User: The target is the Co-chaperone DjlA N-terminal domain-containing protein.

Target sequence: MFESLTHWFESLGKESKLFNDPEDEVLHGALASVLYHIISADKHVIEKEKHKFSSILKQEFDLDDDQVDHLYLAAKSSTSDPHSDLETVNQHLKKNPQLRMNFMKKLNQLIDLDGVQDSELDIFYEALNLVFPDLKR

Starting minibinder sequence: MTSRERIVNKLRELLGDLFSEEEIEEIAEKIDKMSNGEAINFAFAIADKYKEENLNYEDKERVFYGLVAAKLGLQ

The predicted pose of the binder on its target:
Amino acid sequence: MFESLTHWFESLGKESKLFNDPEDEVLHGALASVLYHIISADKHVIEKEKHKFSSILKQEFDLDDDQVDHLYLAAKSSTSDPHSDLETVNQHLKKNPQLRMNFMKKLNQLIDLDGVQDSELDIFYEALNLVFPDLKR
Amino acid sequence: MTSRERIVNKLRELLGDLFSEEEIEEIAEKIDKMSNGEAINFAFAIADKYKEENLNYEDKERVFYGLVAAKLGLQ
């Protein structure tokens, strides 16, 4: 078993924002939708996943608890296609391309909380290829 | 073809200019034995170590992508 990343990686996550436009409500909804699809992939959301969902959105967009609760409920009730929401997120992420690895790391942190499920991996792999299209072969 | 052989082929295709054949065989053997989650964590760790040793951020992304794609994208 490989050791987890050092304390330095945890600190880097706190210091870097992925997006330049933290007030864009379309981006808020799209990211919330992507994160919700990951944590709900096995149809059972646990508290650690919900907490991490909230933490990511608060950190990226400086949202309060009420705003995050609204995004969670909107994502839960949404019928939007996860691919479309990933495309929306990626359009904003392209403005900071050197942070693409940090985005994948945040997604992995959600996936890894309760053991990796195949359905979570489908979304992760889809994101990988969308975010790094020039590396896809 | 075995899963390890498929992983080797994909790693060679994506990362053959960055790693020796011996390194590719070793990485493939390791990630083949890992769960998917373990392999993703390993890919982050190897990419970070590669960048630290080579000071090249673009190759960091190639290493990460290549390891994950080889493990998860075998179909």
């Amino acid at each position: 078993m490989f050791e987890s990343l050092t304390h330095w990686f945890e600190s880097l996550g706190k210091e870097s924002k992925l997006f330049n436009d933290p007030e864009d409500e379309v981006l808020h909804g799209a990211l919330a939708s992507v994160l919700y699809h990951i944590i709900s992939a096995d149809k059972h959301v646990i508290e650690k996943e919900k907490h991490k969902f909230s933490s990511i959105l608060k950190q990226e967009f400086d949202l309060d608890d009420d705003q995050v609760d609204h995004l969670y409920l909107a994502a839960k009730s949404s019928t939007s296609d996860p691919h479309s929401d990933l495309e929306t997120v990626n359009q904003h992420l392209k403005k900071n391309p050197q942070l693409r690895m940090n985005f994948m790391k945040k997604l992995n942190q959600l996936i890894d909380l309760d053991g990796v499920q195949d359905s979570e991996l489908d979304i992760f792999y889809e994101a990988l290829n969308l975010v790094f299209p020039d590396l896809k072969r | 073809m075995t899963s390890r052989e498929r992983i080797v082929n994909k790693l060679r295709e994506l990362l053959g200019d960055l790693f020796s054949e011996e390194e590719i065989e070793e990485i493939a053997e390791k990630i083949d034995k890992m769960s998917n989650g373990e392999a993703i964590n390993f890919a982050f760790a190897i990419a970070d170590k590669y960048k630290e040793e080579n000071l090249n951020y673009e190759d960091k992304e190639r290493v990460f992508y290549g390891l994950v794609a080889a493990k998860l994208g075998l179909q």

Model: All structures and effects here come from comparing computed models of the complex, not from measurements.

User: What does Leu67Ile in the binder's helix 4 do?

Model: Predicted binding is weaker, so the starting design remains the baseline. Neither leucine nor isoleucine makes steady contact with the target here. Isoleucine branches closer to the backbone and may suit the helix less well, but the contacts don't explain the loss.

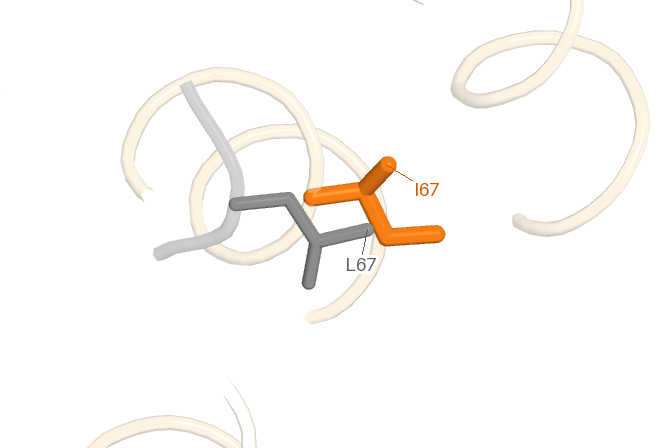
Leu67Ile is shown with the old side chain in gray and the new in orange; target residues would be blue, but none is near enough to draw. Throughout, dashed lines are the polar contacts of just the one model drawn; the discussion ignores those that don't recur across predictions.

User: What about Phe42Leu in helix 3 with Glu61Phe in helix 4?

Model: The modelled interaction gets weaker, and the pair is dropped. In the baseline, binder Phe42 rests against target Phe2, while binder Glu61 forms a salt bridge with target Arg100 and touches Met101 and Phe132. The mutant cannot be placed reliably, so its contacts are unknown. Phenylalanine cannot form that salt bridge, but either swap could be responsible.

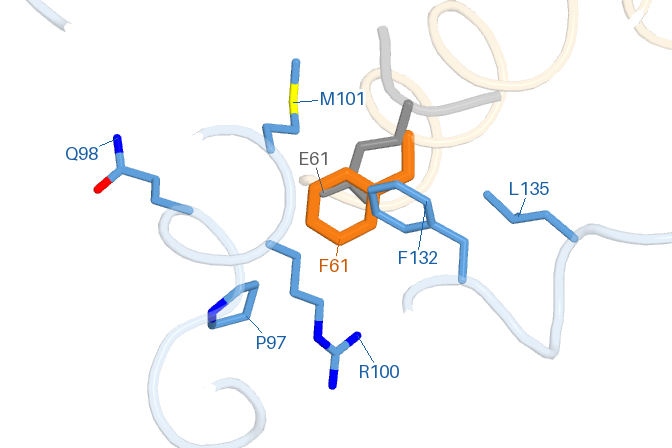
Glu61Phe is shown with target Pro97, Gln98, Arg100, Met101, Phe132 and Leu135.

User: And Lys60Gln with Glu61Ala, both in helix 4?

Model: Predicted binding is stronger, and this mutant becomes the baseline. Binder Gln60 only grazes target Met101, which the lysine lay against. Binder Ala61 keeps target Phe132 but gives up Met101 and the Arg100 salt bridge.

Elsewhere, binder Asp48 gains a salt bridge with target Lys105, while binder Tyr57 loses its hydrogen bond to the target's Gln98 backbone and binder Phe64 loses target Met104. The smaller, uncharged side chains may let the binder settle differently, though neither swap can be credited alone.

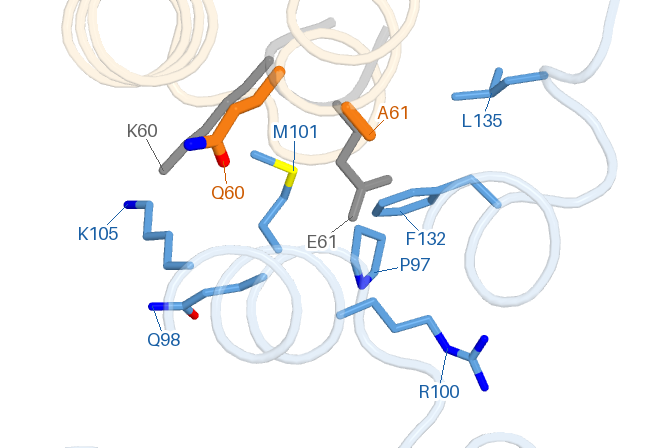
Lys60Gln and Glu61Ala appear among target residues including Arg100, Met101, Lys105 and Phe132.

User: How does Lys30Leu in helix 2 fare?

Model: It weakens the modelled interaction and is not kept. Neither side chain has a stable partner on the target. Binder Val68 loses contact with target Tyr125, which suggests an indirect effect.

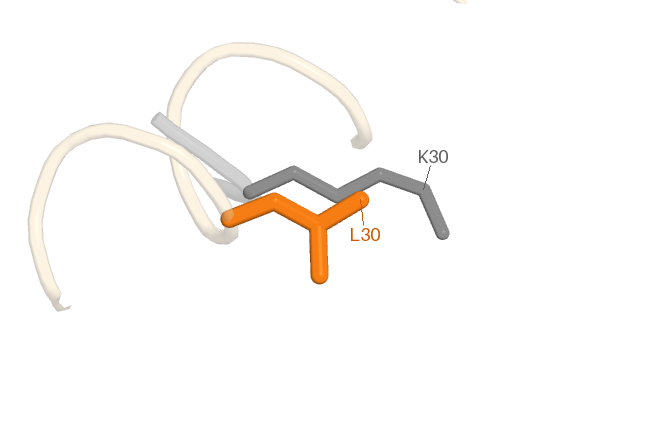
Lys30Leu is shown with no target residue close enough to draw.

User: What happens with Phe64Met and Tyr65Thr in helix 4?

Model: This mutant has weaker predicted binding, so the baseline stays. Binder Met64 retains the phenylalanine's contacts with target Met101 and Phe124 but loses Leu128. Binder Thr65 still touches target Leu128 and Leu135, but lacks the tyrosine's contact with Lys136 and its hydrogen bonds to Asn129 and the Arg137 backbone.

Binder Val68 gains target Phe124, and binder Leu72 gains target Leu121. These apparently do not make up for removing two broad rings from a largely nonpolar surface, though each swap's share is unknown.

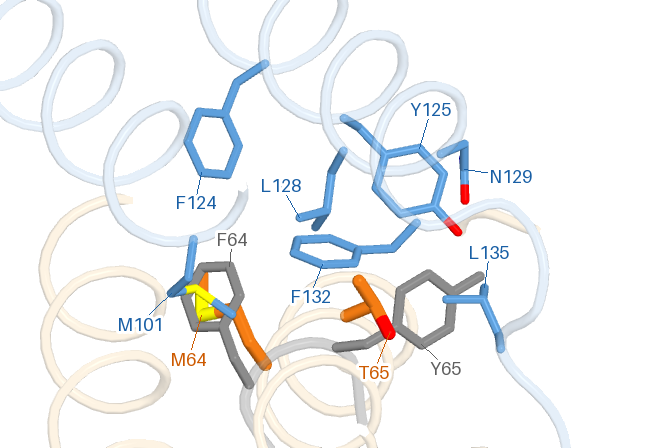
Phe64Met and Tyr65Thr are shown with target residues including Met101, Phe124, Leu128, Asn129 and Leu135.

User: What does Ile40Ser in helix 3 do?

Model: The modelled interaction gets much weaker, and isoleucine stays. Binder Ile40 sits against target Phe124, whereas serine hydrogen-bonds to target Asn108. Binder Asn36 also loses target Leu121. A small polar side chain seems a poor substitute for hydrophobic cover on an aromatic ring, even when it finds a bonding partner.

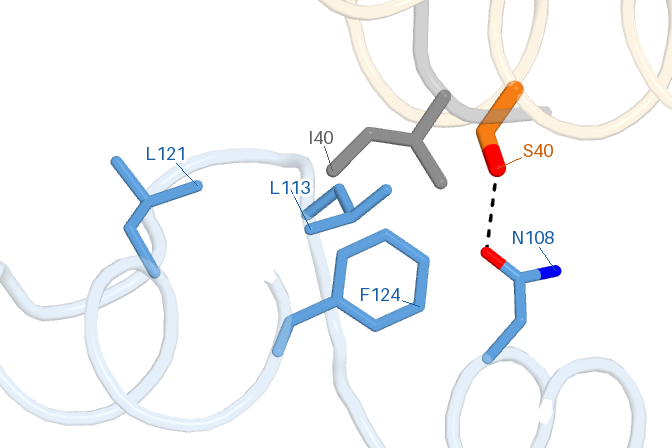
Ile40Ser appears with target Asn108, Leu113, Leu121 and Phe124.

User: And Val68Ala in helix 4?

Model: Predicted binding is much stronger, so this swap joins Lys60Gln and Glu61Ala in the baseline. Binder Val68 touches target Tyr125 and Leu128, while alanine touches only Leu128.

The gains lie elsewhere: binder Glu13 meets target Arg137, binder Ser35 hydrogen-bonds to target Asp114, and binder Asn36 trades target Leu121 for Leu113. Binder Phe64 does lose target Phe124. Alanine is small and favors helices, so it plausibly lets the binder seat itself better and reach the target's loops.

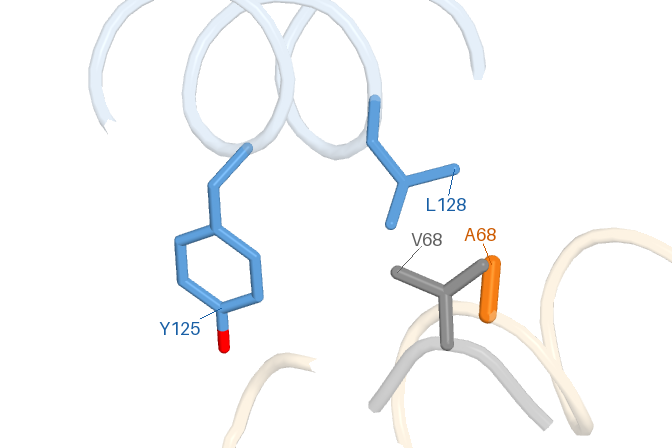
Val68Ala is shown beside target Tyr125 and Leu128.

User: What about Lys10Asp in helix 1 with Tyr65Ile in helix 4?

Model: Together they make the modelled interaction much weaker, and neither is kept. Binder Lys10 brushes target Arg137, while aspartate has no steady partner. Binder Ile65 keeps target Phe132 and Leu135 but loses Leu128, Lys136 and the hydrogen bond to Asn129.

The binder shifts, and its Ser35 and Asn36 lose their hold on the target's Leu113 and Asp114 loop. Binder Asn41 gains a hydrogen bond to target Asp112, and binder Ala61 meets target Pro97. Losing tyrosine's reach and hydroxyl is a plausible cause, but the two swaps are not separated.

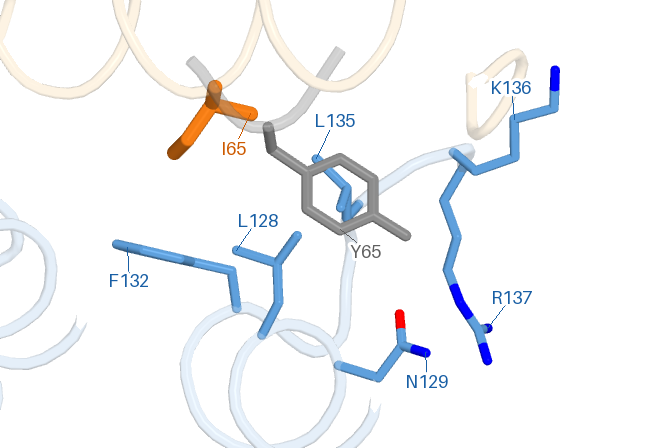
Tyr65Ile appears with target Leu128, Asn129, Phe132, Leu135, Lys136 and Arg137.

User: How do Asn9Glu in helix 1 and Asn56Ser in a loop fare together?

Model: Predicted binding is far weaker, leaving the baseline unchanged. Neither position touches the target steadily, before or after. Even so, binder Glu13 loses target Arg137, binder Ser35 loses its bond to target Asp114, and binder Asn36 returns from target Leu113 to Leu121. The contacts gained with Val68Ala thus seem sensitive to changes outside the interface.

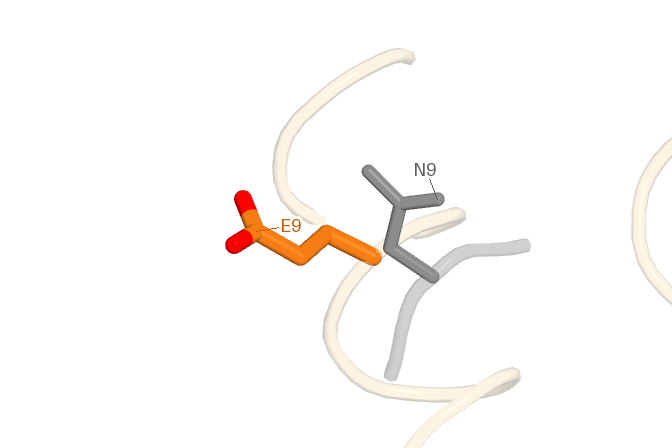
Asn9Glu is shown with no target residue in drawing range.

User: What does Glu38Asp in helix 3 do?

Model: The modelled interaction is about the same, and the baseline keeps glutamate. Both side chains only skim target Asp114. Shortening such a peripheral residue while preserving its charge probably changes little that the target encounters.

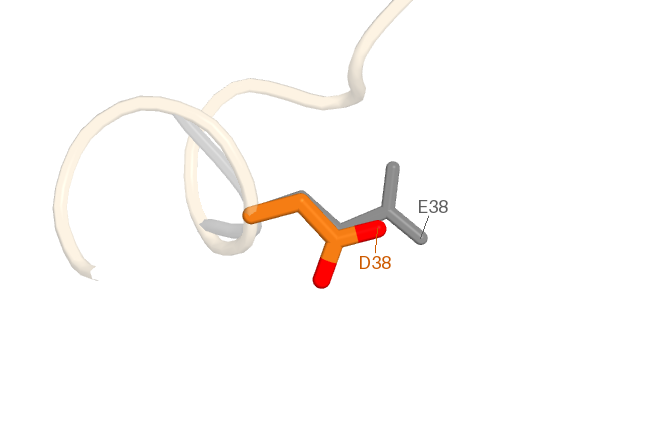
Glu38Asp appears with no target residue near enough to include.

User: And the loop swap Asn56Ser by itself?

Model: Predicted binding is weaker, so it is set aside. Neither residue has a lasting target contact, leaving the cause unclear. The loss is smaller than when Asn9Glu accompanies it, suggesting that Asn9Glu adds to the harm in that pair.

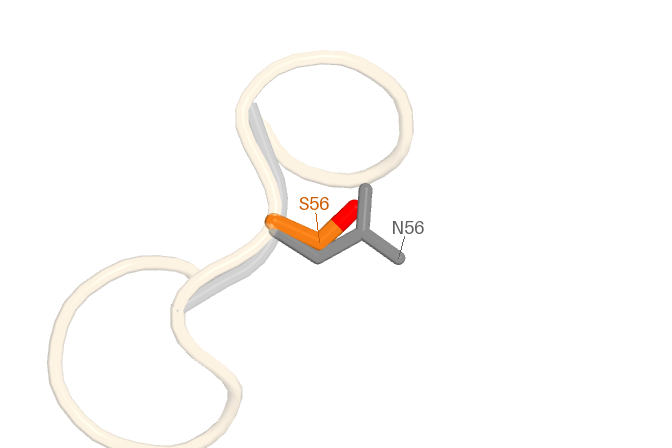
Asn56Ser is shown with the old binder overlaid on the new pose and no target residue close enough to draw.

User: What happens with Ser35Ala in a loop and Phe64Trp in helix 4?

Model: The modelled interaction gets much weaker, and both are discarded. In the baseline, binder Ser35 hydrogen-bonds to target Asp114, and binder Phe64 nestles among target Met101, Met104, Leu128 and Phe132. The mutant's placement is too uncertain to assign contacts. Alanine removes the hydroxyl and tryptophan may overcrowd the hydrophobic patch, so either or both could matter.

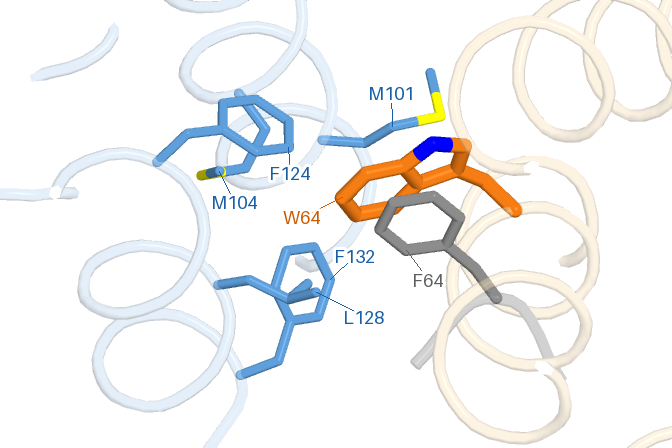
Phe64Trp appears with target Met101, Met104, Phe124, Leu128 and Phe132.

User: What about Ser3Glu in helix 1?

Model: It gives weaker predicted binding and is not carried forward. Neither residue engages the target steadily. Binder Tyr65 loses its hydrogen bond to target Asn129, while binder Tyr57 gains target Pro97 and binder Leu74 gains target Leu128. The lost bond may matter, but how this swap disturbs it is unclear.

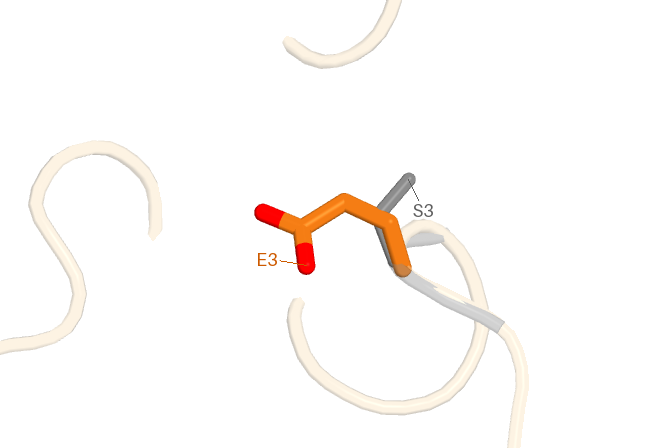
Ser3Glu is shown with the old binder superimposed on the new pose and no target residue in drawing range.

User: And Ala61Glu with Phe64Val, both in helix 4?

Model: Predicted binding is much weaker, so the baseline holds. Binder Glu61 adds target Pro97 and Leu135 to alanine's Phe132 contact, without recovering the Arg100 salt bridge. Binder Val64 reaches only target Met101, losing Met104, Leu128 and Phe132.

The binder moves, separating its Glu13 and Leu14 from target Arg137 and its Ser35 from target Asp114. Binder Asn41, Phe44 and Leu74 pick up target Asp112, Phe124 and Tyr125, respectively. Valine probably underfills the hydrophobic patch, though the glutamate may also contribute.

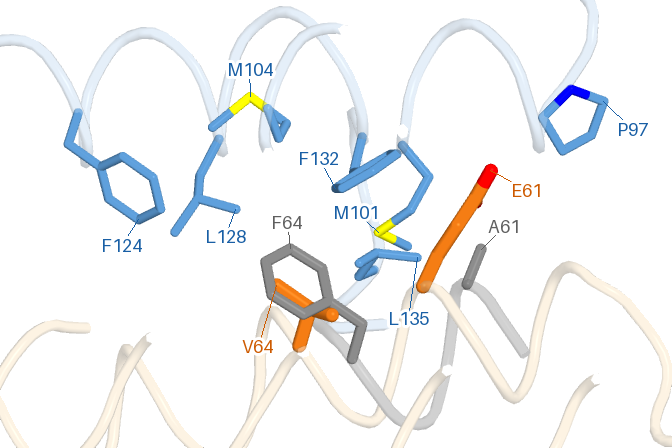
Ala61Glu and Phe64Val appear among target residues including Pro97, Met101, Met104, Leu128 and Phe132.

User: How does Asp48Leu in helix 3 fare with Tyr65Leu in helix 4?

Model: The pair greatly weakens the modelled interaction and is dropped. Binder Asp48 normally forms a salt bridge with target Lys105. Binder Tyr65 lies across target Leu128, Phe132, Leu135 and Lys136 and hydrogen-bonds to Asn129. No dependable arrangement emerges for the mutant, but leucine can supply neither the charge nor the hydroxyl.

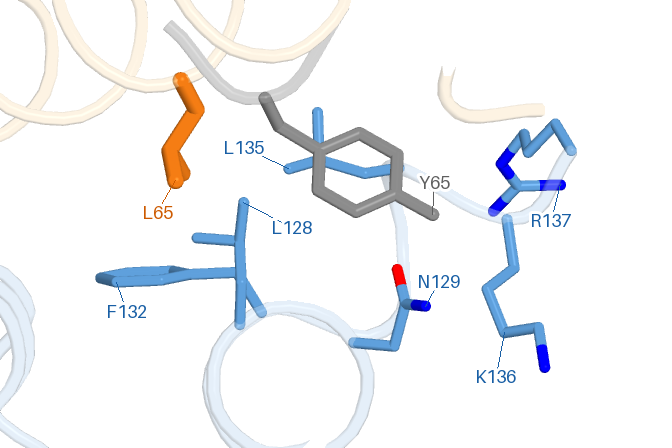
Tyr65Leu is shown with target Leu128, Asn129, Phe132, Leu135, Lys136 and Arg137.

User: What does Asp48Leu do alone?

Model: Predicted binding is again much weaker, and aspartate stays. The salt bridge to target Lys105 disappears, and leucine finds no steady partner, although binder Ala61 gains target Met101. This swap alone is enough for a large loss, so the preceding pair says little about Tyr65Leu.

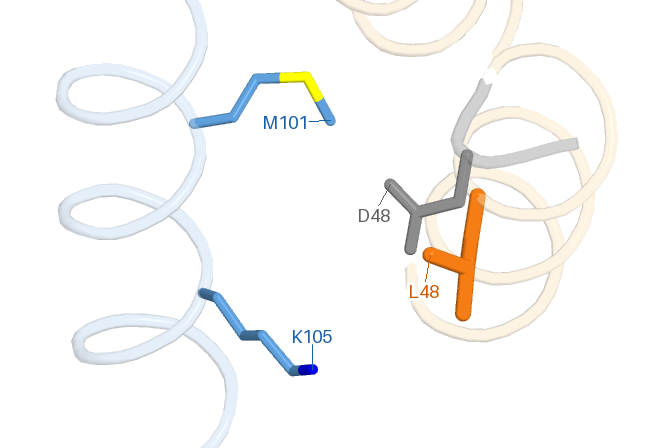
Asp48Leu appears beside target Met101 and Lys105.

User: What about Leu67Ile in helix 4 on the current baseline?

Model: The modelled interaction is essentially unchanged, and leucine is retained. Once more, neither side chain is in steady contact with the target. The same swap is unfavorable in the starting design, so its effect appears to depend on the surrounding sequence.

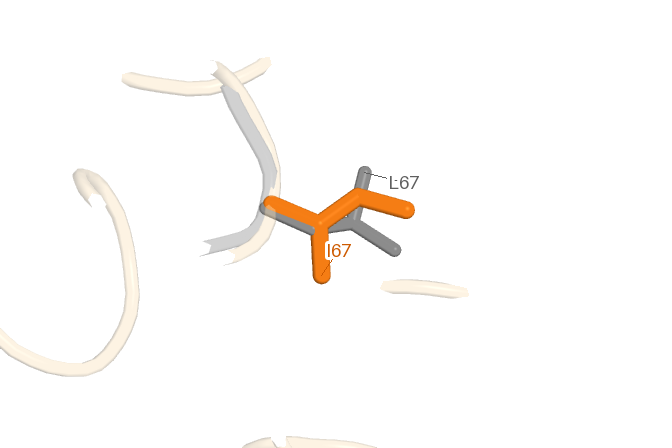
Leu67Ile is shown with no target residue near enough to draw.

User: And Asp48Asn in helix 3?

Model: This mutant's predicted binding is much weaker, so it is not kept. Binder Asn48 makes only glancing contact with target Met101 in place of the Lys105 salt bridge, and binder Asn36 loses target Leu113. Asparagine is polar and close to aspartate in size, but neutral. Together with the leucine result, this points to negative charge as the useful feature.

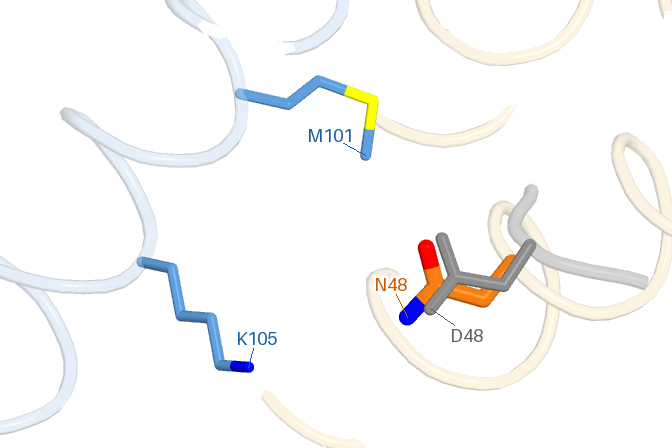
Asp48Asn appears with target Met101 and Lys105.

User: Which design is best overall?

Model: The design carrying Lys60Gln, Glu61Ala and Val68Ala is best, with much stronger predicted binding than the start and a confidently modelled interface.

Its sequence: MTSRERIVNKLRELLGDLFSEEEIEEIAEKIDKMSNGEAINFAFAIADKYKEENLNYEDQARVFYGLAAAKLGLQ

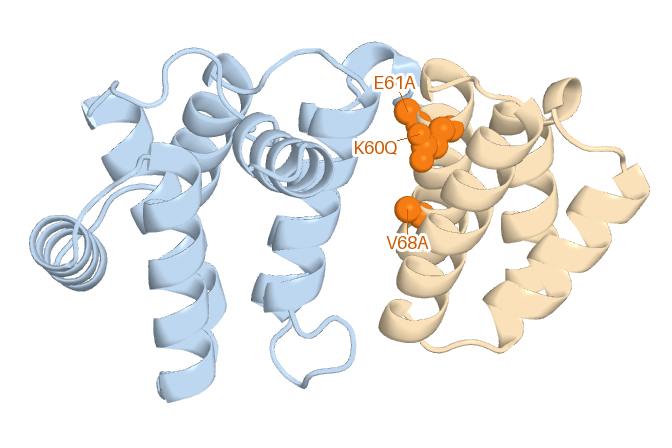
The whole final complex shows the target in pale blue and the binder in pale orange, with side chains that differ from the start as orange spheres.

User: What does this target want from a binder?

Model: The predictions favor hydrophobic cover for the target's helices. Binder Ile40 meets target Leu113 and Phe124, and binder Phe64 fills the patch of target Met101, Met104, Leu128 and Phe132. Binder Tyr65 adds a broad ring and a hydrogen bond to target Asn129. Every mutant replacing either ring fares worse, though each carries two swaps. Binder Phe44 and Leu72 extend this surface, but no alternatives are tested.

Around that core, the models favor a negative charge at binder position 48, facing target Lys105. The best design also links binder Ser35, Asn36 and Gly37 to target Asp114, binder Asn41 to target Asn108, and binder Glu13 to target Arg137. On the binder's helix 4, small alanine is preferred to valine at 68, and Gln60 with Ala61 is preferred to the original charged pair.

The predictions argue against neutralizing binder Asp48, putting a small polar residue at 40, or assuming that positions outside the interface can change freely.